# Mutations in a minibinder against the Ribonuclease D exonuclease domain

Target, the 3'-5' exonuclease domain of Ribonuclease D from Jannaschia sp.: HTITTTDELAAYCARAATQPYVTVDTEFLRERTYFAQLCLVQVAMPGTDDTDAVLIDPLAEGLSLEPLYELFRNVNVVKVFHAARQDLEIFFVEGGLVPTPLFDTQVAAMVCGFGDQVGYETLVRRIAKANLDKSSRFTDWSRRPLSDAQKVYALADVTYLREIYEYLSAEL

Starting minibinder, 93 residues: SNVRLEIISLLVDAGRATVSAYIQEPGEPPKYVEVTIRREGREVRVAVTRSEATDDPLLREALRQVAYRILGVPSFTFRREDGRPVLVFRLKQ

A model of the two together, with the target as the first chain:
Amino acid sequence: HTITTTDELAAYCARAATQPYVTVDTEFLRERTYFAQLCLVQVAMPGTDDTDAVLIDPLAEGLSLEPLYELFRNVNVVKVFHAARQDLEIFFVEGGLVPTPLFDTQVAAMVCGFGDQVGYETLVRRIAKANLDKSSRFTDWSRRPLSDAQKVYALADVTYLREIYEYLSAEL
Amino acid sequence: SNVRLEIISLLVDAGRATVSAYIQEPGEPPKYVEVTIRREGREVRVAVTRSEATDDPLLREALRQVAYRILGVPSFTFRREDGRPVLVFRLKQ
């Protein structure tokens, strides 16, 4: 499901606000010499229903990300990222805020012995016992409509992250 | 805690996670702190590597907030190394 209206986003975030955590990722378009342009936000809450993982289209006309920013400020919900440096920069530019609390699975993986600067693909393989299809990684994320392959890829960046977070947080 | 920690960057490199942040007591200007996280055996160590703050309780609060907010760790001990606090916790299993 792709969220394109503020009302849809508010409804999703109200559900997410009752959860112990959400997983988050972004897709962006980087032009030479420019700051990254936010093209997609992916969010998943714990669960296996089709509605638990969503795409949010920040390029949709009239969509306000304010419900998402309120979720990011909600200290009762952990925001889980993998290697969040770029994501933090993007959200600071777009909304003037840093998600709090933030759990970074690359940091957690380093301290749990998985290695330095471990990639998401590696953790998906080692912890979730799955293999990512990376064929959509270097596509144009600003074009609409997104292809089915792009949507599958983007959702995989947050769905497997749930299992990775649960494993790593239990080790800490 | 009335102390606010604002994380402004996070970098994982060379076996360390480096957190740059501002820490602010009520009514005071924010102060820059740099905190590193690394593993040593089954222990994880969270230590201040650069800081405008020098007050021991404030440094301990910075370490506590980093461990909780970045790694979700609620249980730890403090040790002292070279006159500074170091937050330590053990990996489970």
């Amino acid at each position: 499901h792709t969220i394109t209206t503020t009302d849809e986003l508010a409804a999703y975030c109200a559900r997410a606000a009752t959860q112990p955590y959400v997983t988050v990722d972004t897709e962006f378009l980087r032009e030479r010499t420019y700051f990254a342009q936010l093209c997609l936000v992916q969010v998943a809450m714990p669960g296996t229903d089709d509605t638990d993982a969503v795409l949010i289209d920040p390029l949709a006309e009239g969509l306000s990300l304010e419900p998402l920013y309120e979720l990011f400020r909600n200290v009762n919900v952990v925001k889980v990222f993998h290697a969040a440096r770029q994501d933090l920069e993007i959200f600071f530019v777009e909304g003037g805020l840093v998600p709090t609390p933030l759990f970074d699975t690359q940091v957690a993986a380093m301290v749990c012995g998985f290695g330095d600067q471990v990639g998401y693909e590696t953790l998906v393989r080692r912890i979730a016992k799955a293999n990512l299809d990376k064929s959509s990684r270097f596509t144009d994320w600003s074009r609409r409509p997104l292809s089915d392959a792009q949507k599958v890829y983007a959702l995989a960046d947050v769905t497997y992250l749930r299992e990775i977070y649960e494993y790593l947080s239990a080790e800490l | 805690s009335n102390v606010r920690l604002e994380i402004i960057s996070l970098l994982v490199d060379a076996g360390r996670a480096t957190v740059s942040a501002y820490i602010q007591e009520p009514g005071e200007p924010p102060k820059y702190v740099e905190v590193t996280i690394r593993r040593e055996g089954r222990e994880v160590r969270v230590a201040v590597t650069r800081s405008e703050a020098t007050d021991d309780p404030l440094l301990r609060e910075a370490l506590r907030q980093v461990a909780y907010r970045i790694l979700g760790v609620p249980s730890f001990t403090f040790r002292r190394e070279d006159g500074r606090p170091v937050l330590v916790f053990r990996l489970k299993q």

The site centres on a target helix bearing nonpolar Val107, Ala108 and Val111. Around it lie the stretch from Thr100 to Asp104, a loop with Asp116 and Gln117, and the terminal Glu171 and Leu172, with Arg85 at the edge.

All structures and binding changes here come from computational prediction, and none is measured. Each design is built on and compared with the reference, the best design so far, initially the starting sequence. Mutations carry forward only when a design becomes the reference.

## Val12Asn + Gly15Asn + Leu91Phe

Q: What does Val12Asn + Gly15Asn + Leu91Phe do?

A: Predicted binding is about unchanged. In the reference, binder Val12 lies against target Gln106, Val107, Met110 and Gln117, the Gly15 backbone hydrogen-bonds to target Asp116, and Leu91 meets target Leu172. The mutant's placement is uncertain, so these contacts may or may not survive.

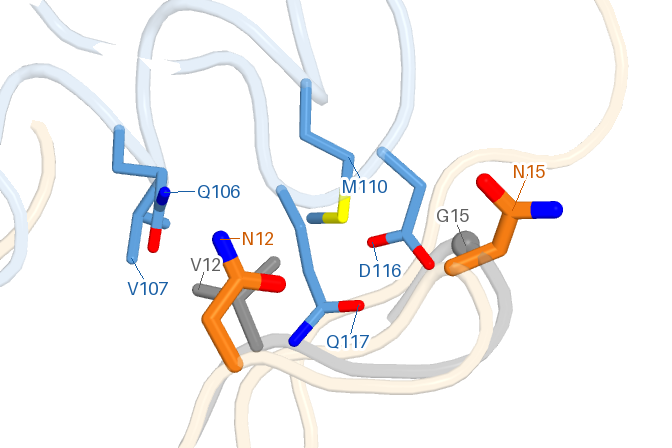
Val12Asn + Gly15Asn, with old side chains gray, new ones orange, and target Gln106, Val107, Met110, Asp116 and Gln117 blue. Here and below, any dashes link polar atoms that lie close in one sampled model; the discussion ignores those that don't recur across predictions.

## Gly15Tyr + Ala17Met + Ile70Phe

Q: How do the larger side chains of Gly15Tyr + Ala17Met + Ile70Phe fare?

A: They give a predicted loss. Binder Ala17 and Ile70 both rest on target Val107 in the reference. Added bulk may crowd that surface, but the new arrangement is unreliable and no single mutation can be blamed.

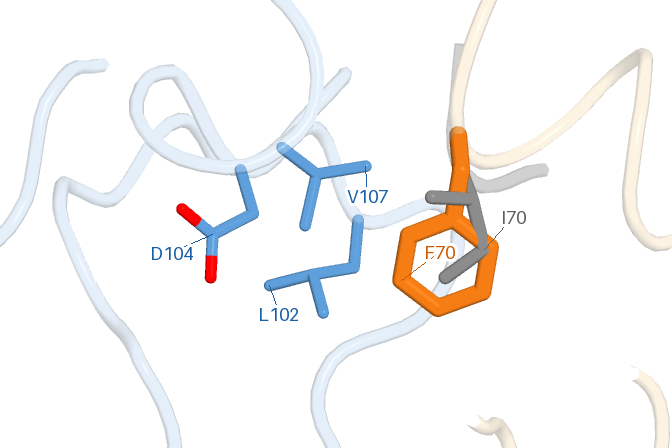
Ile70Phe with target Leu102, Asp104 and Val107.

## Leu11Asp + Lys92Ile

Q: What follows from Leu11Asp + Lys92Ile?

A: Binding is expected to stay level. Binder Leu11 only grazes target Arg85, whereas Asp11 forms a salt bridge with it. Binder Ile92 keeps the backbone hydrogen bond to target Glu171 and adds packing there. The cost of removing water from the paired charges may offset their attraction.

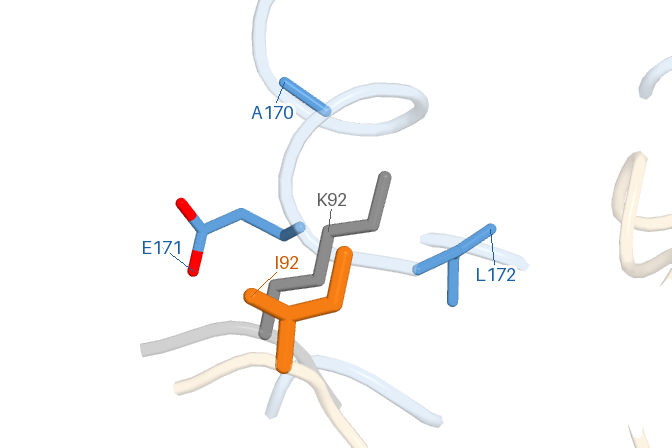
Lys92Ile with target Ala170, Glu171 and Leu172.

## Gly15Asp

Q: Does Gly15Asp, in a binder loop, change binding?

A: No appreciable change is predicted. Whether the backbone bond to target Asp116 persists is unclear, because the mutant cannot be placed reliably. Glycine does not appear essential here.

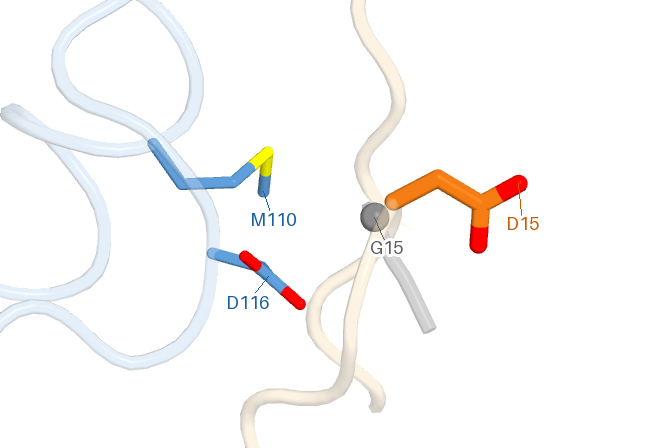
Gly15Asp with target Met110 and Asp116.

## Leu71Asn

Q: What is the effect of Leu71Asn in the binder's helix?

A: It is predicted to weaken binding greatly. Leu71 sits against target Val107, Ala108 and Leu172, and no dependable arrangement emerges with Asn71. Asparagine is similar in size but polar, so the likely cause is an amide facing nonpolar side chains that cannot hydrogen-bond with it.

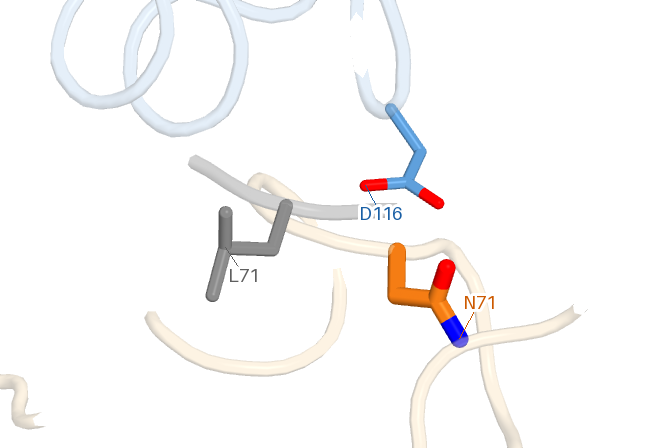
Leu71Asn with target Asp116, the old binder overlaid on the new pose.

## Gly15Tyr + Ile37Ser + Lys92Asn

Q: How does Gly15Tyr + Ile37Ser + Lys92Asn compare with the reference?

A: It is expected to be a weaker binder. Beforehand, binder Ile37 brushes target Val107, Met110 and Val111, and Lys92 holds target Glu171 and Leu172. The new contacts are uncertain. Both designs containing Gly15Tyr lose ground, which casts suspicion on the large ring without isolating it.

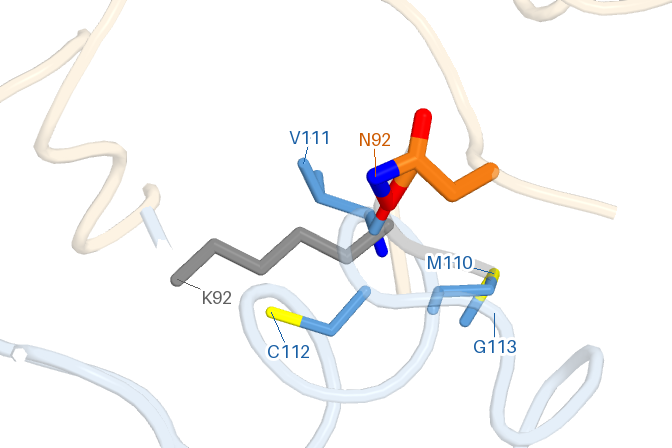
Lys92Asn with target Met110, Val111, Cys112 and Gly113, the old binder overlaid on the new pose.

## Arg69Gln

Q: What is the effect of Arg69Gln in the binder's helix?

A: It brings a large predicted gain, and this design becomes the reference. Arg69 hydrogen-bonds to target Thr100 and, backbone to backbone, to Leu102. Gln69 gives up those bonds and settles against target Pro101, while binder Leu10 leaves target Val107. A shorter, neutral side chain may fit here more easily, though the contacts alone do not explain so large an effect.

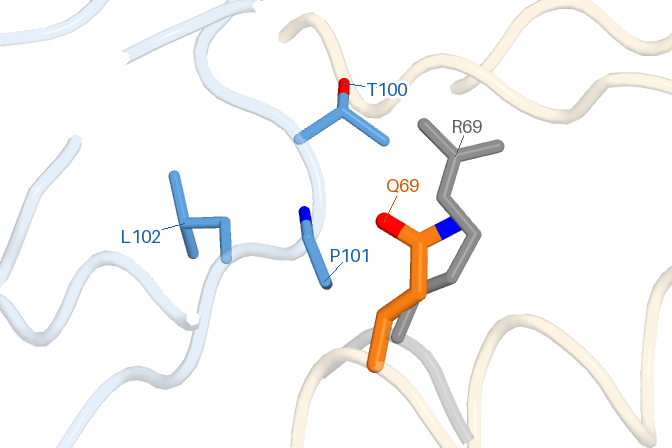
Arg69Gln with target Thr100, Pro101 and Leu102.

## Ser9Leu + Leu11Trp + Phe89Val

Q: What does Ser9Leu + Leu11Trp + Phe89Val do?

A: The combination is predicted to weaken binding. Binder Trp11 leans on target Arg85, but Leu9 only skims target Leu88, and Val89 loses the phenylalanine's contact with target Leu172. Hydrogen bonds from binder Arg39 to target Cys112 and binder Lys92 to target Glu171 also disappear. These losses may outweigh the new contacts.

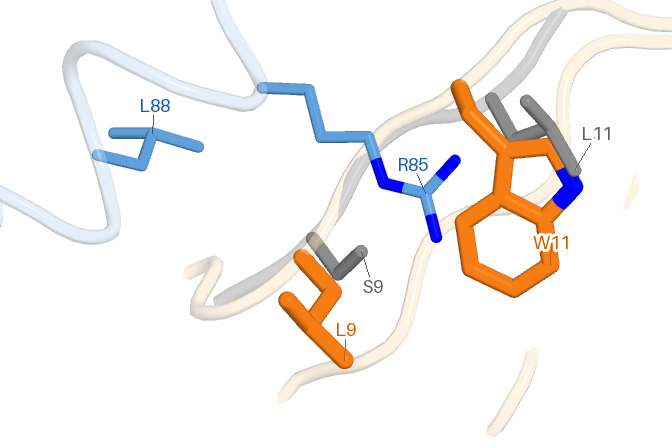
Ser9Leu + Leu11Trp with target Arg85 and Leu88.

## Ile7Val + Leu10Ile

Q: How does Ile7Val + Leu10Ile fare in the binder's first strand?

A: It is expected to be a stronger binder and becomes the reference. Position 7 still lightly touches target Leu88 and Val98, and position 10 still meets target Asp104, so the contacts offer no clear explanation. Isoleucine's beta branch favors strands and may steady this one, but neither mutation is tested alone.

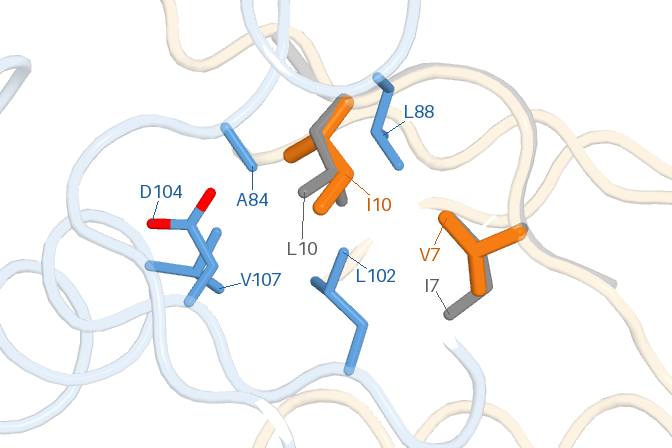
Ile7Val + Leu10Ile with target Ala84, Leu88, Leu102, Asp104 and Val107.

## Lys92Arg

Q: Does Lys92Arg, which keeps the positive charge, alter binding?

A: The prediction is essentially the same. Both residues lie against target Glu171 and Leu172, and Arg92 adds hydrogen bonds to their backbones. Such bonds between chain ends may be worth little where water competes.

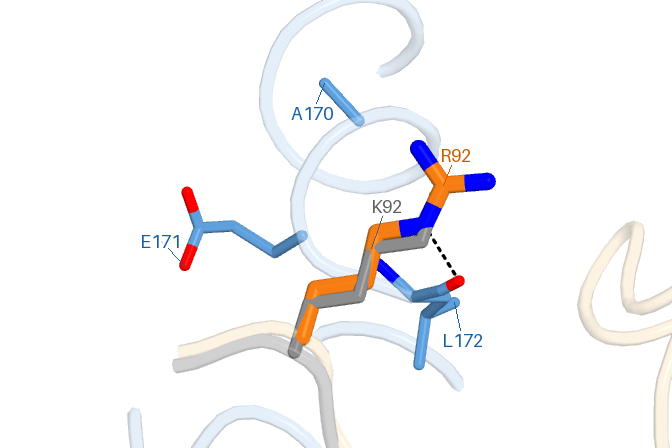
Lys92Arg with target Ala170, Glu171 and Leu172.

## Gly72Leu

Q: What happens when Gly72Leu adds a side chain to a binder loop?

A: Predicted binding holds steady. Glycine scarcely reaches target Phe103, while leucine contacts target Val78, Phe103 and Tyr165. Strain from replacing a flexible glycine may cancel the extra packing.

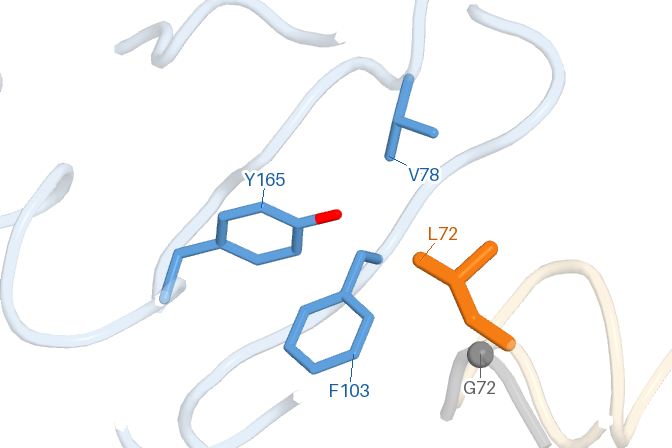
Gly72Leu with target Val78, Phe103 and Tyr165.

## Leu11Asp + Pro30Ala

Q: What comes of Leu11Asp + Pro30Ala?

A: Neither gain nor loss is predicted. Binder Asp11 again turns a glancing contact with target Arg85 into a salt bridge, and loop position 30 has no lasting target contact before or after. This bridge shows no net benefit in either design that contains it.

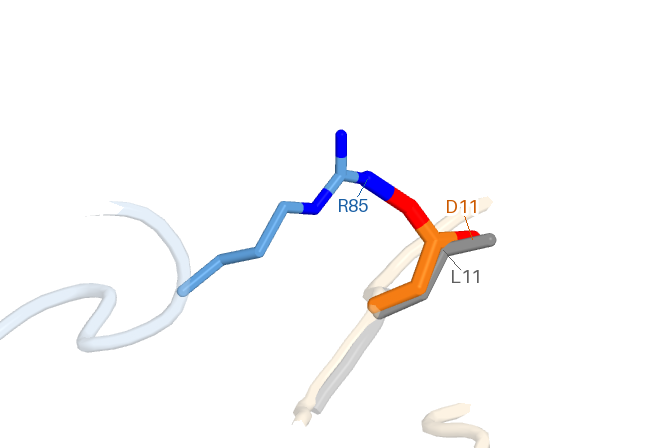
Leu11Asp with target Arg85.

## Ile8Arg + Arg16Val

Q: How does Ile8Arg + Arg16Val fare?

A: It is expected to bind about as well as the reference. Binder position 8 trades faint contact with target Leu88 and Val98 for packing against target Phe92. Position 16 stays at the fringe of target Met110. These peripheral changes seem to matter little overall.

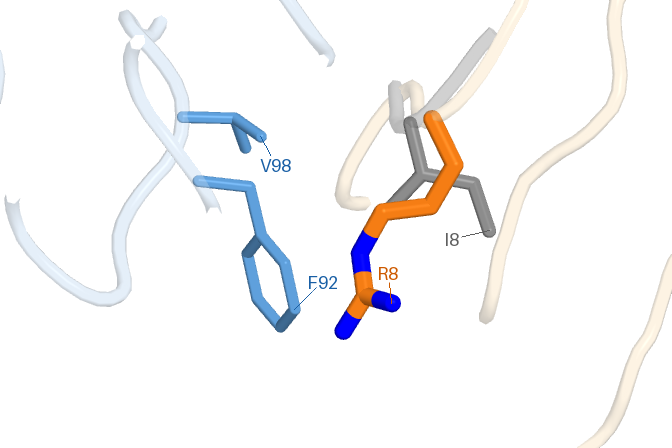
Ile8Arg with target Phe92 and Val98.

## Leu11Ala + Asp13Arg + Gln69Asn

Q: What does Leu11Ala + Asp13Arg + Gln69Asn do?

A: The result is a predicted loss. Binder Asn69 retains contact with target Pro101 and adds backbone bonds to Leu102 and Phe103. However, Ala11 no longer reaches target Arg85, Arg13 forms no salt bridge with target Asp116, and binder Gly15 loses its bond to Asp116. A disturbed loop is one possible cause, so Asn69 cannot be judged separately.

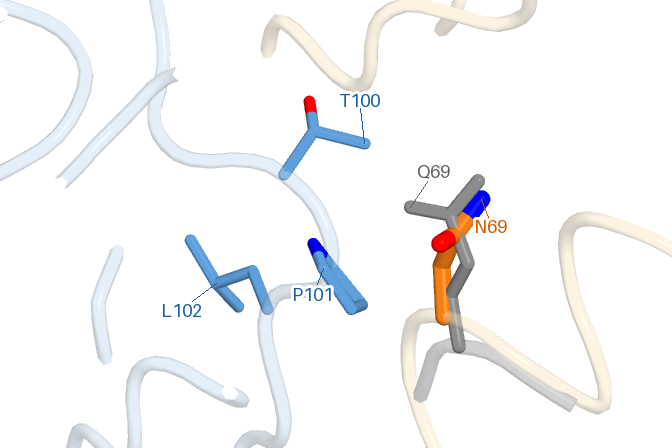
Gln69Asn with target Thr100, Pro101 and Leu102.

## Ile8Tyr + Ser9Asp + Gln93Asn

Q: What follows from Ile8Tyr + Ser9Asp + Gln93Asn?

A: This design is predicted to strengthen binding and becomes the reference. The old residues make only marginal contact. Now binder Tyr8 rests on target Val98, Asp9 forms a salt bridge with target Arg85, and Asn93 hydrogen-bonds to target Glu171. Binder Leu11 also closes against Arg85. Position 9 may suit an acid better than position 11 because it leaves that leucine in place, although the gain belongs to the mutations jointly.

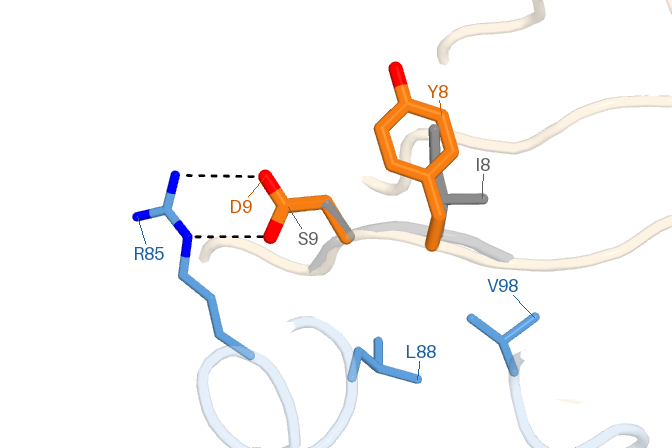
Ile8Tyr + Ser9Asp with target Arg85, Leu88 and Val98.

## Ala14Tyr + Asn93Tyr

Q: How do the tyrosines of Ala14Tyr + Asn93Tyr fare?

A: They leave predicted binding about where it is. Binder Tyr14 keeps the backbone bond to target Asp116, which needs no particular side chain. Tyr93 exchanges a hydrogen bond to target Glu171 for packing, and gains and losses elsewhere appear to balance.

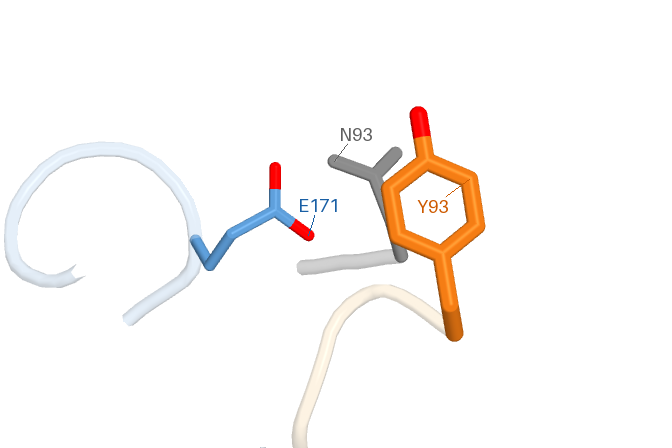
Asn93Tyr with target Glu171.

## The resulting design

The best design carries Ile7Val + Ile8Tyr + Ser9Asp + Leu10Ile + Arg69Gln + Gln93Asn and is expected to be a far stronger binder than the start.

Final sequence: SNVRLEVYDILVDAGRATVSAYIQEPGEPPKYVEVTIRREGREVRVAVTRSEATDDPLLREALRQVAYQILGVPSFTFRREDGRPVLVFRLKN

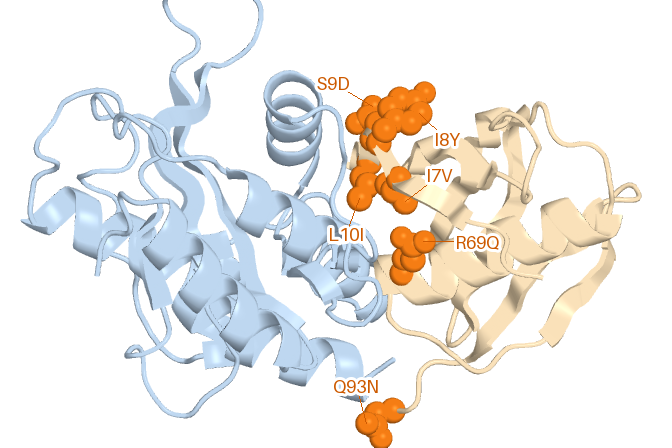
The final complex, with the target pale blue, the binder pale orange and side chains that differ from the start as orange spheres.

## What this target wants from a binder

The clearest predicted preferences lie in the binder's helix: nonpolar leucine at 71 against target Val107, Ala108 and Leu172, and glutamine over arginine at 69 beside target Pro101. Binder Ala17, Val44, Ile70 and Phe89 extend the nonpolar contact, while the backbones of residues 12, 14 and 15 engage target Asp116 and Gln117.

As groups, the predictions also favor beta-branched Val7 with Ile10, and aromatic Tyr8 with acidic Asp9 and polar Asn93.

They argue against a polar residue at 71 and, less certainly, against bulky replacements at 15, 17 and 70 or a small one at 89. Extra contacts at 11, 72 or 92 bring no evident predicted gain.